Nanobody variants against YdeE

The target is the transcriptional regulator YdeE from Erysipelotrichales, possibly a single domain of it.

Target sequence: MQETIIKGKKIRTNNNDIDAIMELWKTIFPLQLKGDMYAVYYNYASNHLGDYDLLIGTTTANLKESIQLKETKYIVVPVENNDIQNINKAWQAIWNDSQLEAKRTYQTDYEKYSEDGSITIHISVQ

Starting nanobody (VHH), numbered sequentially along the chain: EVQLAESGGGLVEPGGSLRLSCAASGRLDFVSAVGWGRQAPGKQRELVATINFLGHINYVDSVKGRFTISRDNAKNTVYLQMNSLKPEDTAVYYCNAEFWISKGGSKHSWGQGTQVTVSS

Computed backbone of the complex, before any changes:
Amino acid sequence: MQETIIKGKKIRTNNNDIDAIMELWKTIFPLQLKGDMYAVYYNYASNHLGDYDLLIGTTTANLKESIQLKETKYIVVPVENNDIQNINKAWQAIWNDSQLEAKRTYQTDYEKYSEDGSITIHISVQ
Amino acid sequence: EVQLAESGGGLVEPGGSLRLSCAASGRLDFVSAVGWGRQAPGKQRELVATINFLGHINYVDSVKGRFTISRDNAKNTVYLQMNSLKPEDTAVYYCNAEFWISKGGSKHSWGQGTQVTVSS
Repeated sequence: MQETIIKGKKIRTNNNDIDAIMELWKTIFPLQLKGDMYAVYYNYASNHLGDYDLLIGTTTANLKESIQLKETKYIVVPVENNDIQNINKAWQAIWNDSQLEAKRTYQTDYEKYSEDGSITIHISVQ
Repeated sequence: EVQLAESGGGLVEPGGSLRLSCAASGRLDFVSAVGWGRQAPGKQRELVATINFLGHINYVDSVKGRFTISRDNAKNTVYLQMNSLKPEDTAVYYCNAEFWISKGGSKHSWGQGTQVTVSS
């Protein structure tokens, strides 16, 4: 239980390259992966405005690329109504919260899409 | 690149039922969610029922227990069964496919809409 390794597909991108992020999800959806789904943001060049790696997958996927979720402190932000249409709103709230942004460590941050339907954003902090 | 065509709207008495259908011309297995929105006179369009890529369904409170969304992947079709209709359900109903981008928001494809009128 100490290591959580997500296996998936990976790109290098940023928040302004919306099409790249969408195309990555399009490669994932048809795979019908089992278990909780994770979208993991890591290897940040700077803060949320810079480049990062994005890996999307599950703990059990038969895919070559992987990332280990850092064993650190996380602030967990629930997504309103567990509705995917509200995930952008949740990220906007995170970015607009200057006290939270000051605490972020940019190690691994992730969206977790649980099999029970819940959606949460996990932000690594000091 | 998903084109959506709705059908099944009409005039119905309060308490009645309608079933809306949405035929898609593109692949729906590449989208993050499918759903139905509605726009009542003088109001902004709102999503009322969705099925996301994990198969989880969301309804707004005003339709819970009365509306049922479903999809038939073999027919590339999305349905909305509307029961116990009320005058406040009167609206143009639109089928929706969502291509979401997480942090970047979403792109939506909407159909042309079908009118549902609940009136005696």

All structures and binding outcomes here are computed predictions, and none comes from an assay.

1. Consider I101V, which is predicted to leave binding about the same. Ile101, in the binder's CDR3 loop, rests against Ile18 and Met22 on a target helix. Valine is one carbon smaller but reaches the same pair, so the extra carbon seems to add little here. The starting design remains the reference, the best design so far and the base for the next variant.

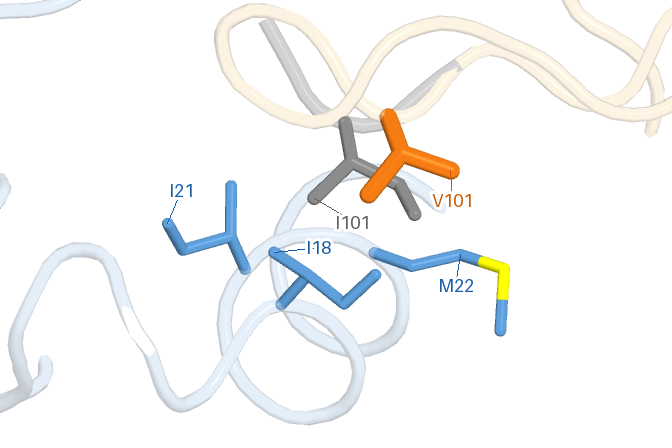
I101V beside target Ile18, Ile21 and Met22, with the old side chain gray, the new one orange and target residues blue. Each close-up shows one of several predicted models, with close polar atoms joined by dashes; the discussion ignores those that don't recur across predictions.

2. According to the structural model, L54R increases binding to the target. Leu54 in CDR2 lies against target Tyr113. Arginine hydrogen bonds to the backbone of target Gly35 and Tyr113 and also contacts Met37. A long side chain tipped with hydrogen bond donors probably suits this exposed backbone, which a leucine side chain cannot bond to. The variant becomes the reference.

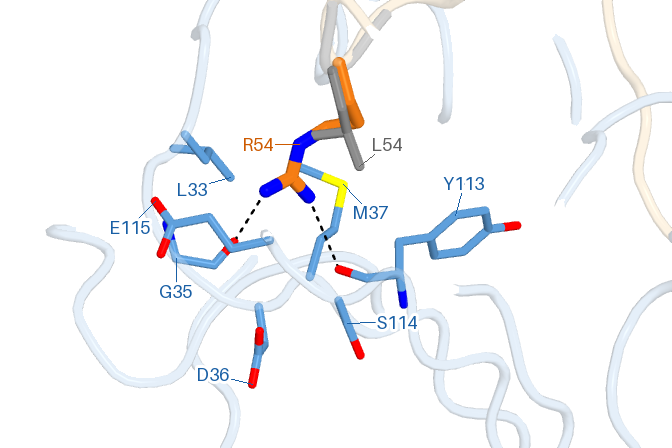
L54R with target Gly35, Met37 and Tyr113.

3. Under N58D and S102A, the interface is expected to become far weaker. In the reference, Asn58 in CDR2 only grazes target Asn81, Asn82 and Asp83, while Ser102 in CDR3 hydrogen bonds to target Tyr41 and Glu111. The variant cannot be placed on the target with confidence. Losing the serine hydroxyl could be costly, as could putting a negative charge near target Asp83, but the two effects are not separated. Neither mutation is kept.

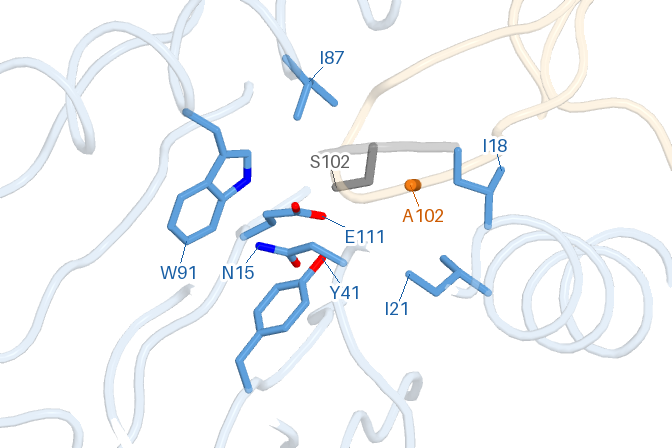
S102A laid onto the earlier design's pose, near target Tyr41, Trp91 and Glu111.

4. S32E greatly weakens predicted binding. Ser32 in CDR1 sits against target Phe29, and the glutamate variant has no reliable bound structure. A plausible cause is the cost of burying a carboxylate beside nonpolar target Phe29 and Ile84. The reference stands.

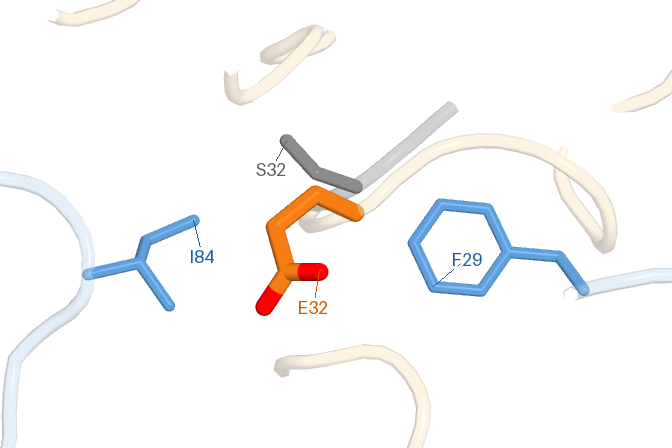
S32E next to target Phe29 and Ile84.

5. Our model estimates that F53Y with S102F diminishes binding. Phe53 in CDR2 contacts target Trp25, Phe29 and Met37, of which tyrosine keeps only Phe29. Phe102 trades the serine's hydrogen bonds to target Tyr41 and Glu111 for packing against Asn15, Ile18 and Ile21. Binder His56 also loses its bonds to the target backbone. The new packing apparently fails to repay these losses, and both mutations are dropped.

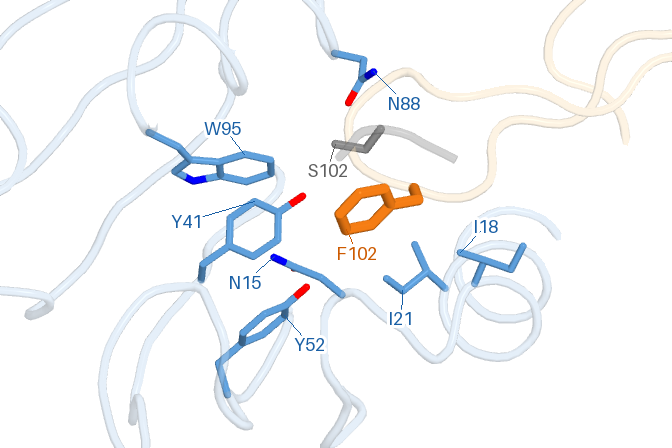
S102F among target Asn15, Ile18, Ile21 and Tyr41.

6. Consider A33M, F53L and W100D, which together are predicted to worsen binding sharply. In the reference, Ala33 in CDR1 just reaches target Ile84, Phe53 covers target Trp25, Phe29 and Met37, and Trp100 in CDR3 meets target Trp25, Ile84, Ile87 and Tyr113. No dependable complex emerges for the variant. Removing two aromatic side chains while bringing a charge to this hydrophobic surface may explain the result, though no single mutation can be blamed. The reference is unchanged.

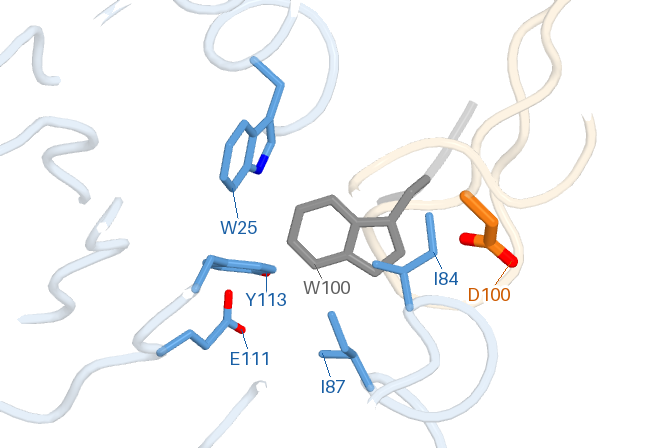
W100D with target Trp25, Ile84, Ile87 and Tyr113.

7. According to the structural model, F30D with K103P increases binding. Phe30 in CDR1 lies on target Lys26 and Pro30, whereas aspartate hardly meets the target. In CDR3, Pro103 preserves the lysine's contacts with target Tyr41, Trp91 and Trp95 and its backbone hydrogen bond to Asn88. This aromatic site thus seems not to need a positive charge, and proline may stiffen the loop. Elsewhere, binder Leu47 gains target Gln85, binder Asn52 and Phe53 gain target Ile84, and binder Trp100 leaves target Ile87 and Tyr113. Both mutations enter the reference, their separate effects unknown.

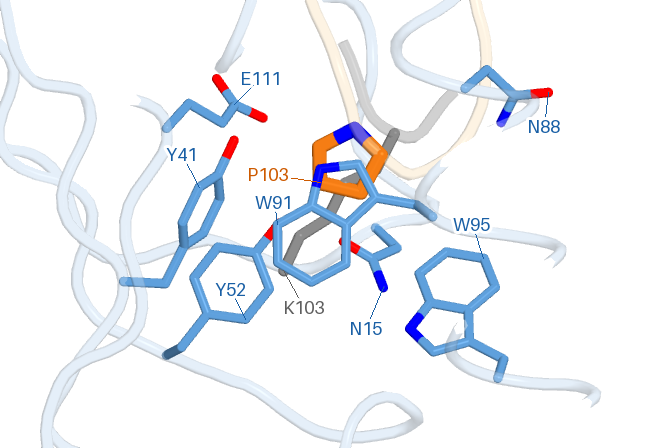
K103P with target Tyr41, Asn88, Trp91 and Trp95.

8. Under H56V and W100S, the modelled interface becomes stronger. His56 in CDR2 hydrogen bonds to the backbone of target Glu115 and Gly117, while valine merely brushes Gly117. Trp100, by now lying on target Ile18 and Met22, gives way to a serine that makes little contact. These losses do not explain the gain. However, binder Phe99 picks up target Ile18, Ile21 and Trp25, suggesting that CDR3 settles differently along the helix. The pair is carried forward.

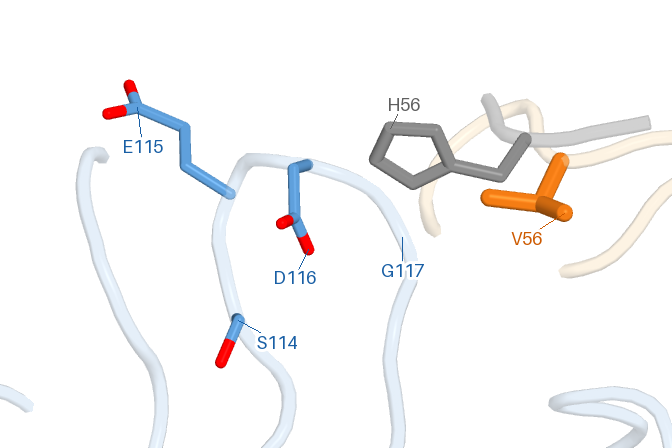
H56V near target Glu115, Asp116 and Gly117.

9. N58Y, I101T and G104N together weaken predicted binding by a wide margin. Ile101 now sits among target Trp25, Phe29, Ile84 and Ile87, with a backbone hydrogen bond to Trp25; the more polar threonine retains only Ile87. Tyr58 loses the asparagine's contact with target Asp83. Asn104 in CDR3 adds hydrogen bonds to target Asn15 and Asn16 that glycine lacks, but these seem not to offset the lost packing, which extends to binder Phe99. All three mutations are discarded.

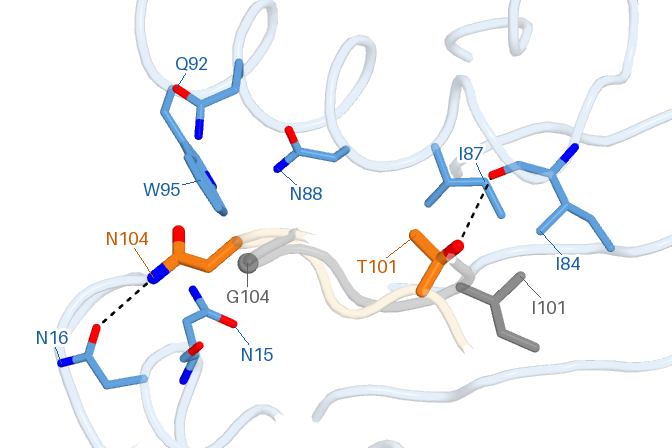
I101T and G104N with target Asn15, Asn16, Ile84, Ile87 and Trp95.

10. Our model estimates that S32L with N52S does not appreciably change binding. Ser32 only skims the target in this reference, and leucine extends onto target Trp25 and Phe29. In CDR2, Ser52 gives up most of the asparagine's contact with target Ile84. Binder Phe53 also moves from target Trp25 and Met37 to Ile84, so gains and losses may cancel. The reference stays.

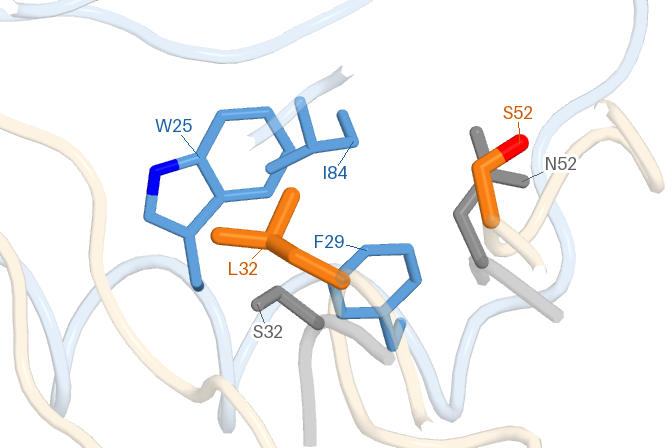
S32L and N52S with target Trp25, Phe29 and Ile84.

11. Consider S32L alone, which is expected to worsen binding. Leucine engages target Trp25, Phe29 and Ile84 more fully than serine does, yet binder Phe99 loses target Ile18 and Ile21, and binder Arg54 loses target Met37. The added bulk may displace the other loops. Comparison with variant 10 suggests that a smaller residue at binder position 52 helps accommodate Leu32. The mutation is not adopted.

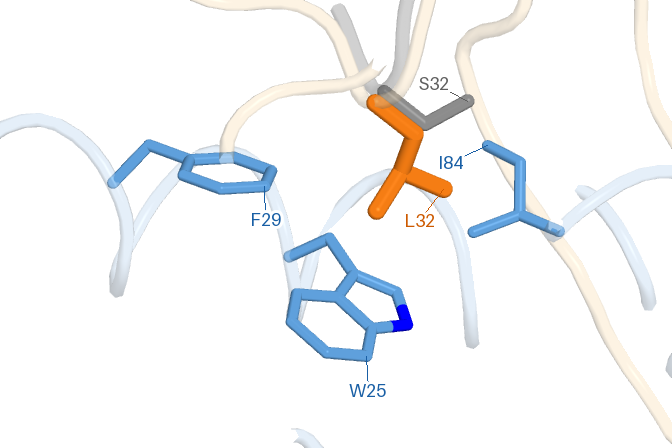
S32L beside target Trp25, Phe29 and Ile84.

12. According to the structural model, F99L leaves binding essentially unaffected. Phe99 in CDR3 spans target Ile18, Ile21, Met22 and Trp25, while leucine holds only Met22. New contacts may compensate: binder Asp30, Ser32 and Ser100 reach target Pro30, Phe29 and Met22, respectively. The reference is retained.

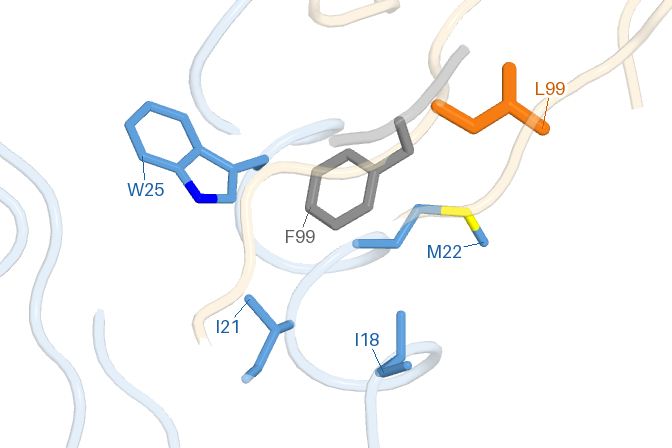
F99L with target Ile18, Ile21, Met22 and Trp25.

13. Under E98I, F99L and I101V, the interface is predicted to become stronger. Glu98 in CDR3 scarcely reaches target Ile84 and Gln85, whereas isoleucine settles against both. Leu99 again holds only target Met22, and Val101 keeps target Ile84 and Ile87 but releases Trp25 and Phe29. Exchanging a charge for a hydrophobic side chain beside target Ile84 is chemically reasonable, but E98I is not tested alone, so the gain belongs to the set. All three join the reference.

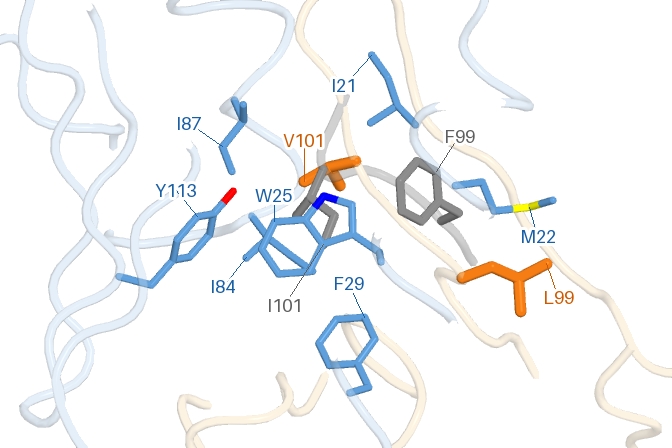
I101V and F99L with target Met22, Trp25, Ile84 and Ile87.

14. N52S, F53L, R54G and V101L together severely weaken computed binding. In the reference, Asn52 contacts target Ile84, Phe53 contacts target Phe29 and Tyr113, and Val101 contacts target Ile84 and Ile87. Arg54 bonds to the backbone of target Gly35, Tyr113 and Ser114. The variant's placement is too uncertain to read contacts from. Stripping CDR2 of both its aromatic ring and its arginine may contribute, as may the altered shape at 101. None of the four is kept.

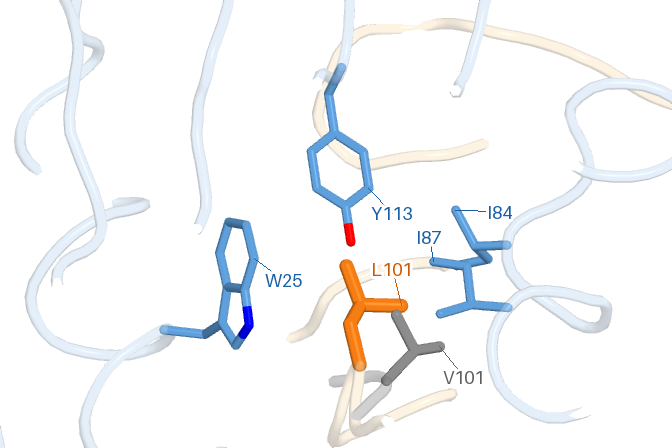
V101L with target Trp25, Ile84, Ile87 and Tyr113.

15. Our model estimates that D29E, V31H, S32L and N52S together boost binding. CDR1 positions 29 and 31 only graze target Phe29, both before and after mutation. Leu32 turns the serine's marginal contact into packing against target Trp25, Phe29 and Ile84, while Ser52 draws back from Ile84. Binder Arg27 gains target Gln32, and binder Asp30 gains target Phe29. S32L with N52S is neutral in variant 10, so the gain may depend on the revised CDR3, the other CDR1 mutations, or both. This variant becomes the reference.

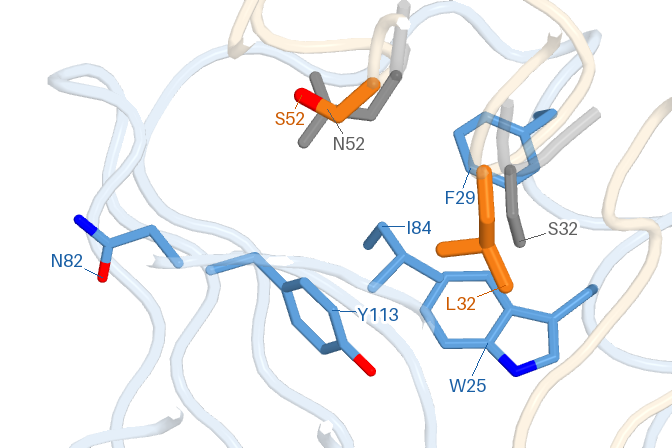
S32L and N52S near target Trp25, Phe29, Asn82 and Ile84.

16. Consider S52W with K107L, a pair predicted to make binding much worse. Tryptophan reaches target Ile84, Tyr113 and Gly117, where serine makes almost no contact, but binder Phe53 loses target Tyr113 and some CDR1 contacts disappear. In CDR3, Leu107 keeps the lysine's packing against target Ile18 and Met22 but cannot form its salt bridge with Asp19. Crowding at 52, the missing charge pair, or both could be responsible. The reference holds.

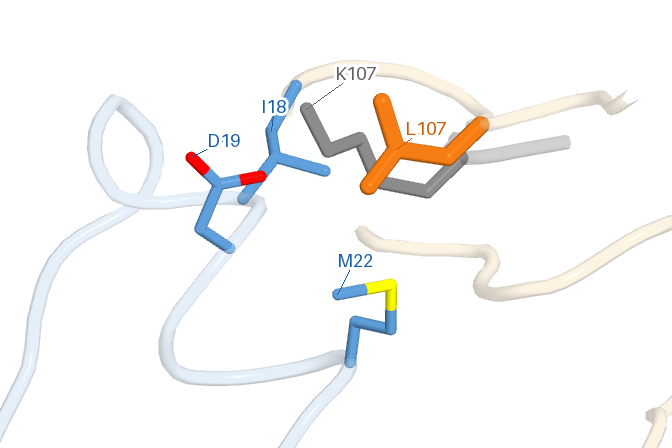
K107L with target Ile18, Asp19 and Met22.

17. According to the structural model, L32R with R54N decreases binding. Arg32 still lies on target Trp25 and Phe29 and adds a hydrogen bond to Tyr113, but loses the leucine's contact with Ile84. Asn54 makes none of the arginine's bonds to the backbone of target Gly35, Tyr113 and Ser114, probably because it is too short. This agrees with variant 2, although either mutation may contribute. Neither is carried forward.

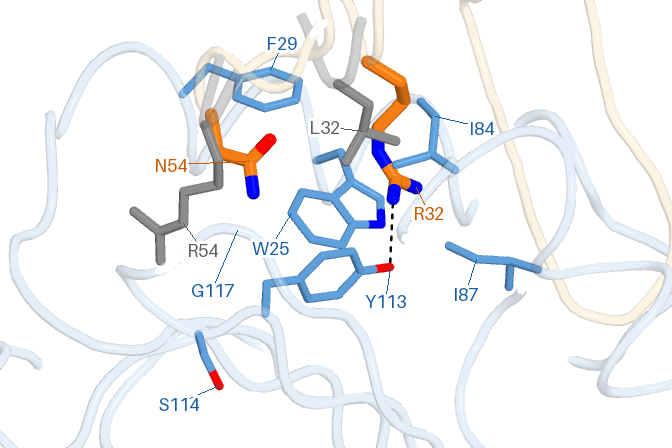
L32R and R54N with target Trp25, Phe29, Ile84, Tyr113 and Ser114.

The best design overall is variant 15, with a confidently modelled interface and far better predicted binding than the start. It carries D29E, F30D, V31H, S32L, N52S, L54R, H56V, E98I, F99L, W100S, I101V and K103P.

Final sequence: EVQLAESGGGLVEPGGSLRLSCAASGRLEDHLAVGWGRQAPGKQRELVATISFRGVINYVDSVKGRFTISRDNAKNTVYLQMNSLKPEDTAVYYCNAILSVSPGGSKHSWGQGTQVTVSS

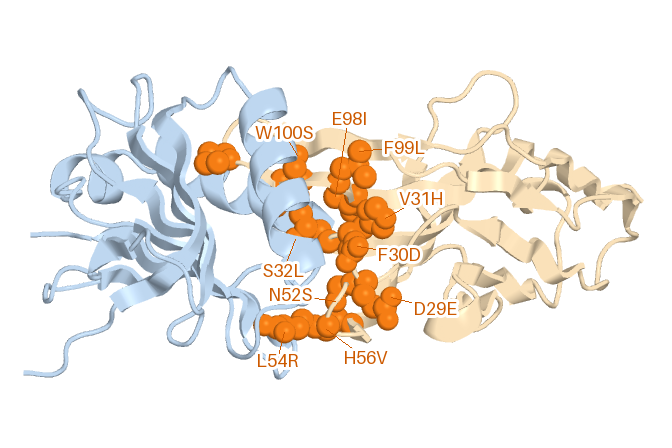
The whole final complex, with the target pale blue, the binder pale orange and side chains that differ from the start as orange spheres.

The predictions favor a binder that covers the hydrophobic surface formed by target Trp25, Phe29, Ile84, Ile87 and Tyr113 with nonpolar side chains, here Leu32, Ala33, Phe53, Ile98 and Val101. Fit appears to matter more than size: Trp100 and Phe99 can be replaced by smaller residues, and Leu32 fares better with a small serine at 52. Binder Leu99 and Ser100 cover target Met22, while a compact Pro103 meets target Tyr41, Trp91 and Trp95 and keeps the backbone hydrogen bond to Asn88.

Around that surface, the predictions favor long, positively charged side chains at two binder positions. Arg54, which bonds to the target backbone, has the clearest support, since it improves predicted binding as a single mutation. Lys107 pairs with target Asp19, though its contribution is not isolated.

The predictions disfavor glutamate at binder position 32. With less certainty, because the mutations come in groups, they also disfavor aspartate at 100, threonine at 101, tryptophan at 52, and replacing Phe53, Arg54, Asn58, Ser102 or Lys107. Because modelled CDR3 contacts shift as mutations accumulate, each side chain is best judged alongside its current neighbors.